# Nanobody substitutions at the interface with UPF0235 protein CUJ86_05540

The target is UPF0235 protein CUJ86_05540 from Methanofollis.

Target sequence: MTVFTDAISGSDDHAVIALDVSAGAKKERFPAGYNEWRKAIVCHVSAPAVGGKANRAIIACVADALGVRTSAVSILSGATSTQKRVEVRGISRDSVAQILKNLLS

Starting nanobody, numbered sequentially rather than by an antibody scheme: EVQLVESGGGLVKPGGSLRLSCAASGFKIIYATMAWFRQAPGKEREFVSKIAFLNPTEYADSVKGRFTISRDNAKNSLYLQMNSLRAEDTAVYYCARRKYSGGGLDYIWGQGTLVTVSS

Predicted starting complex, target first:
């Protein structure tokens, strides 16, 4: 049960999560699974995976899942890609891993 | 295994107060989004309140100002303080933990505790 934590990096004051974004979902969802090949957590969005609408939906879903404010979440890289990295400030890497463990178990 | 066990339900007169408890095991509640839901006879289960890691607590409009959600991380327990109770608050109250399953967003539910508000 440590496989998904390969997608999470960071420090005692922030985390970075590798995402594999899947478009066309009926409902937006994070986390939505783990892609072992990409070492990335799957995120479902209804909008096209590239573009501002998808990025806003991802920020909202990640913030909600982690129980943090949307202002703490930003797209760090991959804004125009299905493979994105998001940064979450004000929360440790280990806390993010624990929250995601509860969501996925 | 994850378990949620509610307690504290009972019969109370309108205007009264009641405190519900939910003992959690198998995970640390600080790292989960925890919620209370309720279900009156013949109605769908409805959201009451939730508490997350850092976000402010949330309440359904119908209970704002009367109900307070809290947690005690040392006791791994979730609480719902219910004040100024009304007949429409009569329901089975459920402790819930957010989770995801193969079919999407889901919850782990407790067994429920009955609250009856009656003269």
């Amino acid at each position: 049960m440590t496989v998904f934590t390969d997608a999470i990096s960071g420090s005692d004051d922030h985390a970075v999560i590798a995402l594999d974004v899947s478009a066309g979902a009926k409902k937006e969802r994070f986390p939505a699974g783990y892609n072992e090949w990409r070492k990335a957590i799957v995120c479902h969005v209804s909008a096209p995976a590239v573009g501002g609408k998808a990025n806003r939906a991802i920020i909202a879903c990640v913030a909600d899942a982690l129980g943090v404010r949307t202002s703490a979440v930003s797209i760090l890289s991959g804004a125009t890609s299905t493979q994105k990295r998001v940064e979450v400030r004000g929360i440790s890497r280990d806390s993010v891993a624990q929250i995601l463990k509860n969501l996925l178990s | 295994e994850v378990q949620l066990v509610e307690s504290g339900g009972g019969l109370v007169k309108p205007g009264g107060s009641l405190r519900l408890s939910c003992a959690a095991s198998g995970f640390k509640i600080i790292y989960a989004t925890m919620a209370w839901f309720r279900q009156a006879p013949g109605k769908e289960r409805e959201f009451v309140s939730k508490i997350a890691f850092l976000n402010p607590t949330e309440y359904a409009d119908s209970v704002k100002g009367r109900f307070t959600i809290s947690r005690d991380n040392a006791k791994n327990s979730l609480y719902l303080q219910m004040n100024s109770l009304r007949a429409e608050d009569t329901a089975v109250y459920y402790c819930a933990r957010r989770k995801y399953s193969g079919g999407g967003l889901d919850y782990i539910w407790g067994q429920g505790t009955l609250v009856t508000v009656s003269s």

All structures and binding changes here are computed predictions, not lab measurements.

## CDR1 and CDR2

Tyr31Leu moves predicted binding upward. In the binder's CDR1, Tyr31 rests against the target's helical Ser95, Gln98 and Ile99, and its backbone hydrogen-bonds to target Asn102. Leucine keeps all of this, so the contacts don't explain the gain, though a smaller aliphatic group may fit the helix more comfortably. This mutant becomes the current lead.

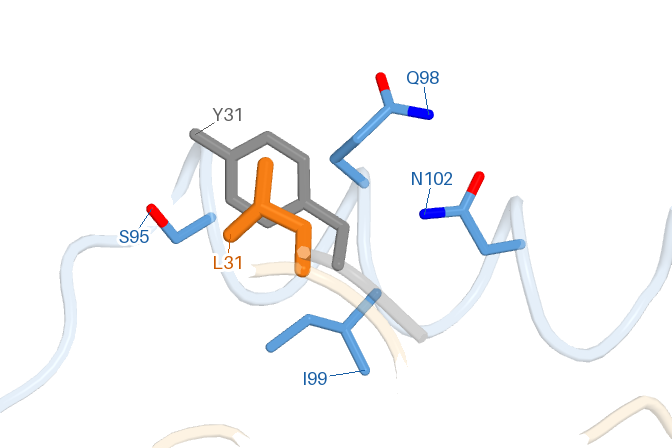
Tyr31Leu beside target Ser95, Gln98, Ile99 and Asn102, with the old side chain gray, the new one orange and target residues blue. These views use one predicted model apiece and draw its polar contacts as dashes; the text counts only contacts that most of the models share.

Phe53Tyr+Asn55Ala yields a binder predicted to grip more firmly than the current lead. In CDR2, Tyr53 keeps an aromatic ring against target Ile91 and Ile99, and trades packing on target Gly67 for a backbone hydrogen bond to it. Ala55 retains asparagine's backbone bond to Gly67 and nestles against target Gly67 and Val68, while binder Ser101 loses its bond to target Arg29. CDR2 may be better seated, but neither substitution can be credited alone. Both carry forward.

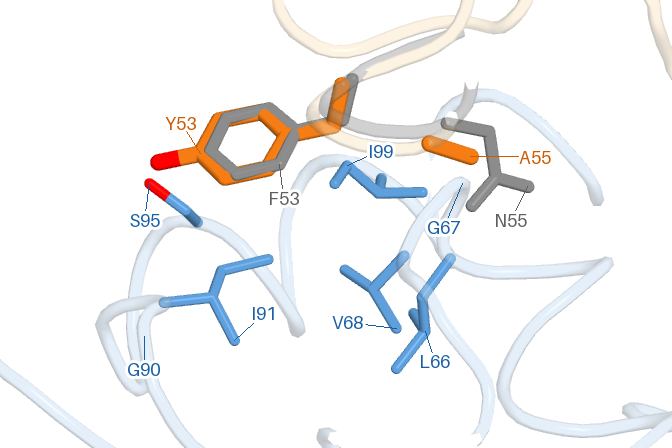
Phe53Tyr+Asn55Ala with target Gly67, Val68, Ile91 and Ile99.

With Lys28His+Pro56Tyr, predicted binding appears greatly diminished. Binder Lys28 only grazes target Asn102, whereas Pro56 leans on target Arg69. The mutant cannot be placed reliably, so its contacts are unknown. Losing proline's rigidity could unsettle CDR2, though the histidine may also contribute. The lead stays.

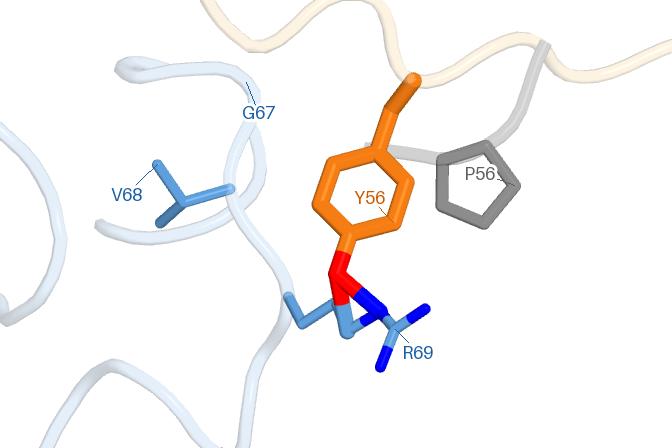
Pro56Tyr near target Gly67, Val68 and Arg69.

## CDR1, CDR3 and the target's C-terminal end

The bottom line on Phe27Pro+Arg97Leu is much poorer predicted binding. In the lead, Phe27 just brushes target Asn102, while Arg97 lies against it and hydrogen-bonds to the backbones of target Asn102 and Ser105. Neither replacement holds a steady contact, and a leucine side chain cannot donate such bonds.

Elsewhere, binder Leu31 loses target Ser95 and Asn102, and binder Lys50 loses its salt bridge to target Asp64. New packing, from binder Leu54 to target Val68 and Ile91 and from binder Leu105 to target Ala65, apparently cannot compensate. The pair is dropped.

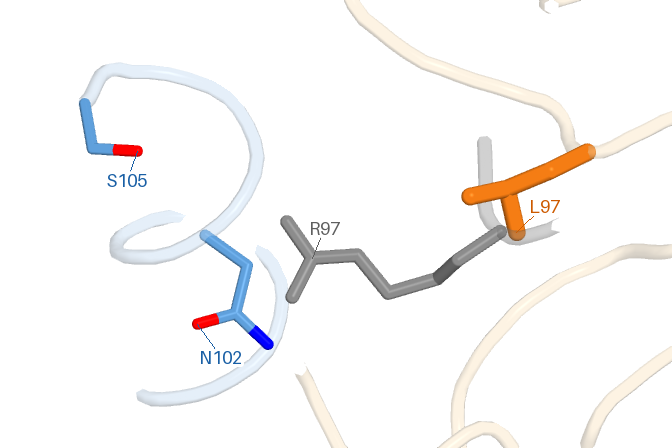
Arg97Leu with target Asn102 and Ser105.

Phe27Tyr+Tyr100Asp sends predicted binding sharply downward. The lead's Tyr100 spreads across target Arg29, Phe30 and Pro31, hydrogen-bonds to the Phe30 backbone, and pairs its own backbone with target Leu103. No dependable complex emerges for the mutant. A short, charged aspartate probably cannot cover that loop as a ring does, although the change at the peripheral Phe27 cannot be ruled out. Neither is kept.

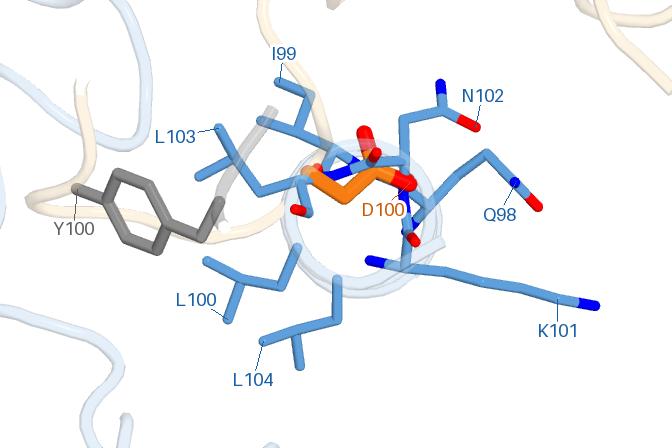
Tyr100Asp laid onto the earlier design's pose, near target Asn102, Leu103 and Leu104.

## Around the target's Gly67–Arg69 loop

Leu54Asp gives a binder expected to hold the target far less firmly than the current lead. Binder Leu54 makes a backbone hydrogen bond with target Gly67, which aspartate could in principle keep, yet the mutant has no trustworthy placement. The contacts don't account for the drop, and the lead is unchanged.

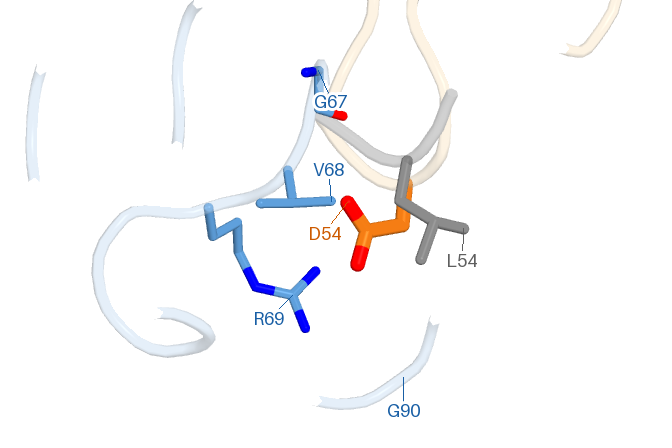
Leu54Asp with target Gly67, Val68, Arg69 and Gly90.

In the presence of Ala55Leu+Pro56Trp, modelled binding appears much weaker. Binder Ala55 sits close against target Gly67 and Val68, with Pro56 alongside on target Arg69. The mutant's bound geometry is unresolved, but two bulky side chains could crowd this close approach, and proline's backbone constraint is gone. The lead stands.

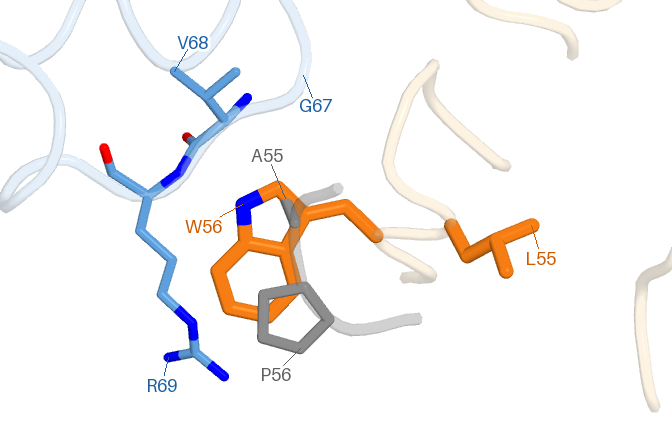
Ala55Leu+Pro56Trp beside target Gly67, Val68 and Arg69.

For Leu54Asp+Gly102Glu, the bottom line is improved predicted binding. Binder Asp54 keeps leucine's backbone bond with target Gly67 and adds a salt bridge to target Arg69. Binder position 102, in CDR3, has no stable target contact as either glycine or glutamate.

The charge pairing makes chemical sense, but it cannot be the whole explanation, because Leu54Asp alone fares so badly. Glu102 makes the difference between those two mutants, for reasons the contacts don't reveal. The double mutant becomes the current lead.

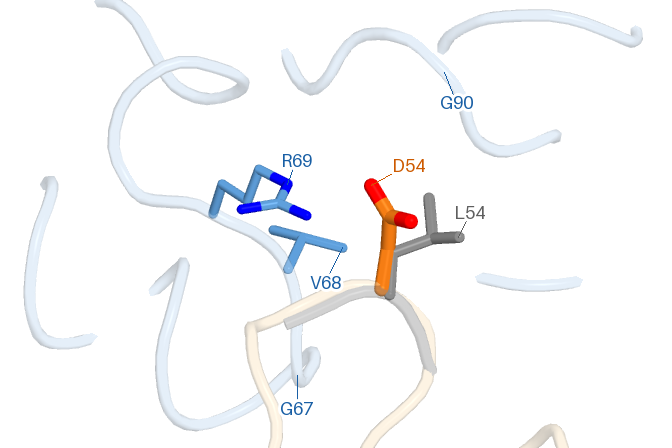
Leu54Asp near target Gly67, Val68, Arg69 and Gly90.

Tyr53Ile+Arg97Gln takes predicted binding steeply downward. It alters both the binder's ring against target Ile91 and Ile99 and its arginine bonded to the target's C-terminal backbone, and no credible arrangement results. Isoleucine is hydrophobic but lacks a flat face, while glutamine is shorter than arginine and neutral. Either could be responsible, and both are discarded.

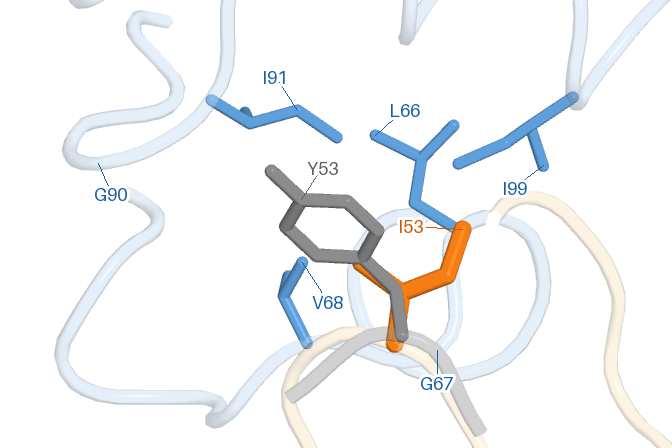
Tyr53Ile laid onto the earlier design's pose, with target Gly67, Ile91 and Ile99.

Ala52Gln+Pro56Ala yields a much looser predicted grip than the current lead's. Where binder Ala52 sits against target Gly67, glutamine only skims Gly67 and Val68, and Ala56 gives up proline's contact with target Arg69. Binder Ala55 also loses its Gly67 bond and Val68 packing, and binder Lys50 parts from target Asp64. This suggests that CDR2 shifts as a unit, through added bulk, lost rigidity or both. The lead stays.

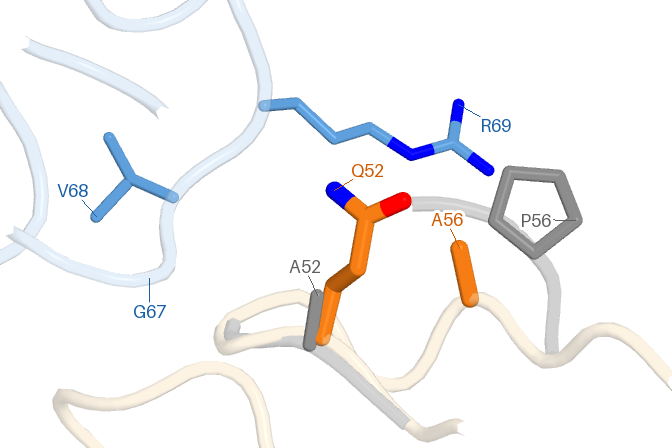
Ala52Gln+Pro56Ala near target Gly67, Val68 and Arg69, with the old binder laid onto the new pose.

With Ala55Gly, computed binding appears severely diminished. The lead's Ala55 touches target Val68 and shares a backbone bond with target Gly67, whereas the mutant finds no convincing position. Removing a methyl group plausibly costs both packing and backbone order, so smallness alone seems insufficient here. Alanine is retained.

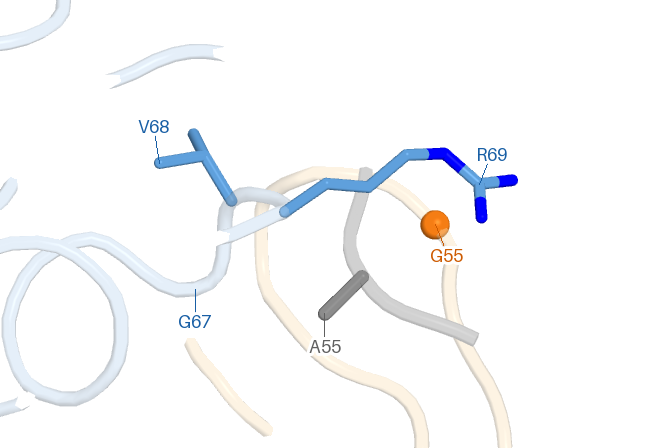
Ala55Gly laid onto the earlier design's pose, beside target Gly67, Val68 and Arg69.

Asp54Arg+Ala55Gly comes out with far poorer predicted binding. The binder's salt-bridge partner for target Arg69 turns positive, which could repel it, and no reliable new contacts can be read. Since Ala55Gly is already very damaging alone, this says little about Arg54 itself. Neither carries forward.

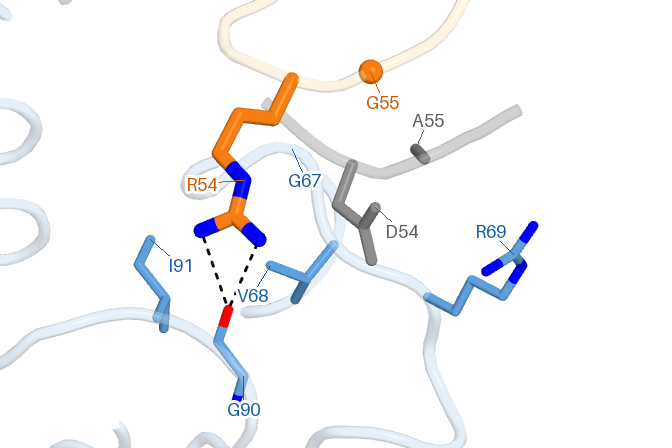
Asp54Arg+Ala55Gly with target Gly67, Val68, Arg69 and Ile91.

## The target's helices at Asp64 and Ile99

For Ala55Ser+Arg98Glu, the predicted direction of binding is strongly downward. Binder Arg98 forms a salt bridge with target Asp64, hydrogen-bonds to its backbone and lies along target Leu103. The mutant's placement is uncertain, but glutamate would face a like charge, and serine would bring a hydroxyl near target Val68. The two effects cannot be separated, and the lead holds.

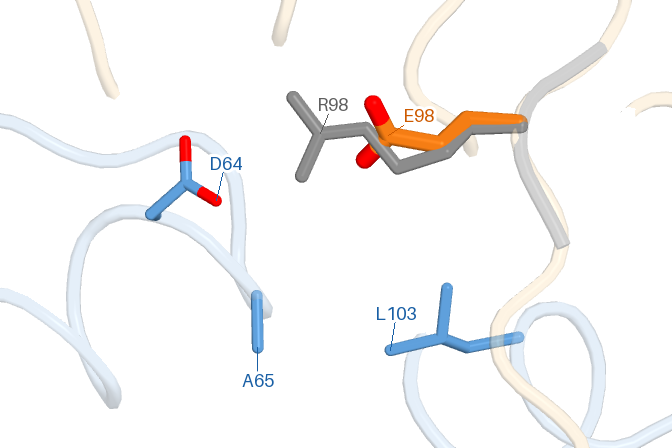
Arg98Glu laid onto the earlier design's pose, with target Asp64, Ala65 and Leu103.

Leu31Gln produces a binder predicted to grip far less firmly than the current lead. Leucine covers target Ser95, Gln98 and Ile99, while glutamine leaves no well-defined complex. Together with the tyrosine comparison, this suggests that the patch prefers a medium-sized, nonpolar side chain. Leu31 stays.

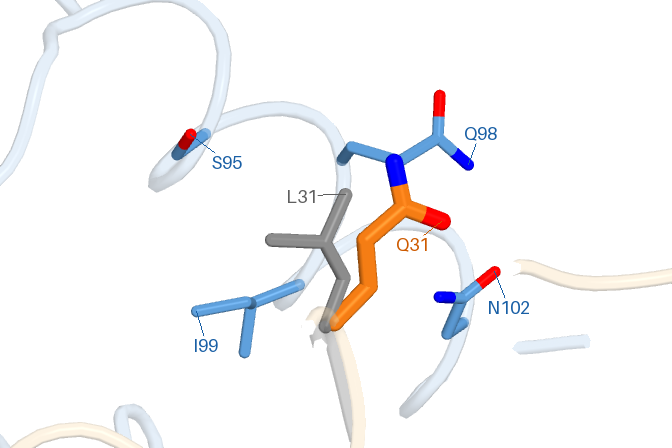
Leu31Gln laid onto the earlier design's pose, with target Ser95, Gln98, Ile99 and Asn102.

In the presence of Arg98Ile, predicted binding appears greatly reduced. Isoleucine might still offer target Leu103 a hydrophobic surface, but it cannot reproduce arginine's salt bridge or side-chain hydrogen bond to target Asp64. The mutant has no reliable binding mode. The likely requirement is positive charge with a long reach, which also fits the glutamate mutant. Arg98 is kept.

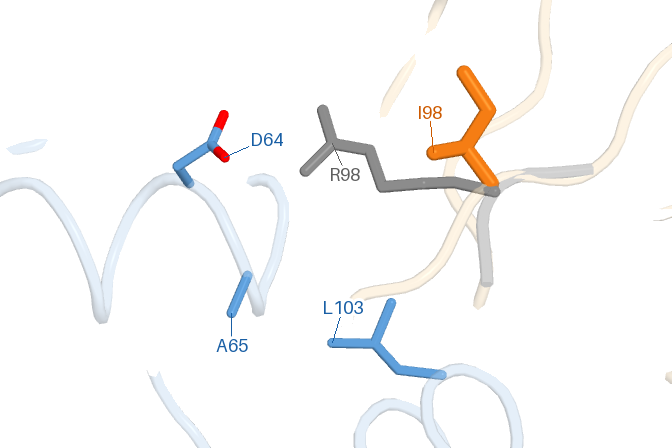
Arg98Ile laid onto the earlier design's pose, with target Asp64, Ala65 and Leu103.

The bottom line on Phe27Arg+Tyr53Arg is much poorer predicted binding. Binder Phe27 is marginal to the interface, but Tyr53 covers the hydrophobic target residues Ile91 and Ile99, where a charge would probably be costly to bury. With two substitutions and no dependable structure, that remains an inference. The lead is unchanged.

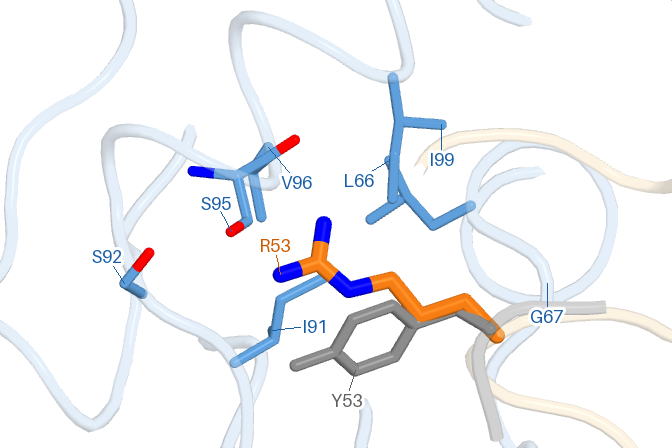
Tyr53Arg laid onto the earlier design's pose, near target Gly67, Ile91, Val96 and Ile99.

## The whole interface

The best design overall is Tyr31Leu+Phe53Tyr+Leu54Asp+Asn55Ala+Gly102Glu. Its predicted binding is far better than the starting nanobody's, and its interface is modelled with confidence.

Final sequence: EVQLVESGGGLVKPGGSLRLSCAASGFKIILATMAWFRQAPGKEREFVSKIAYDAPTEYADSVKGRFTISRDNAKNSLYLQMNSLRAEDTAVYYCARRKYSEGGLDYIWGQGTLVTVSS

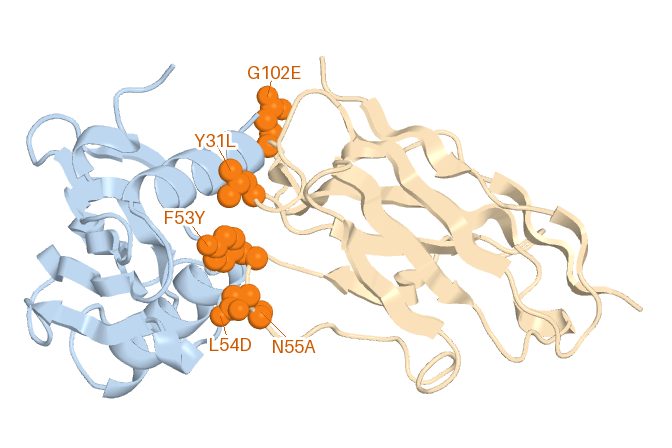
The whole final complex, with the target pale blue, the binder pale orange and side chains that differ from the start as orange spheres.

The predictions favor nonpolar cover around target Ile99, from leucine at binder position 31 and an aromatic ring at 53. Along the target's Gly67–Arg69 loop, they favor backbone hydrogen bonds from binder residues 53 to 55, with small alanines at 52 and 55 and proline at 56. Binder Asp54 pairs with target Arg69, but is favored only together with binder Glu102.

The preferred designs also keep binder Lys50 and Arg98 facing target Asp64, binder Arg97 reaching the target's C-terminal backbone, and binder Tyr100 across target Arg29 to Pro31 and Leu103.

The clearest things to avoid in the binder are glutamine at 31, glycine at 55, isoleucine at 98 and Asp54 on its own. Added bulk at 52, 55 or 56, and loss of Pro56, Arg97 or the rings at 53 and 100, also look unfavorable, though that evidence comes only from double mutants.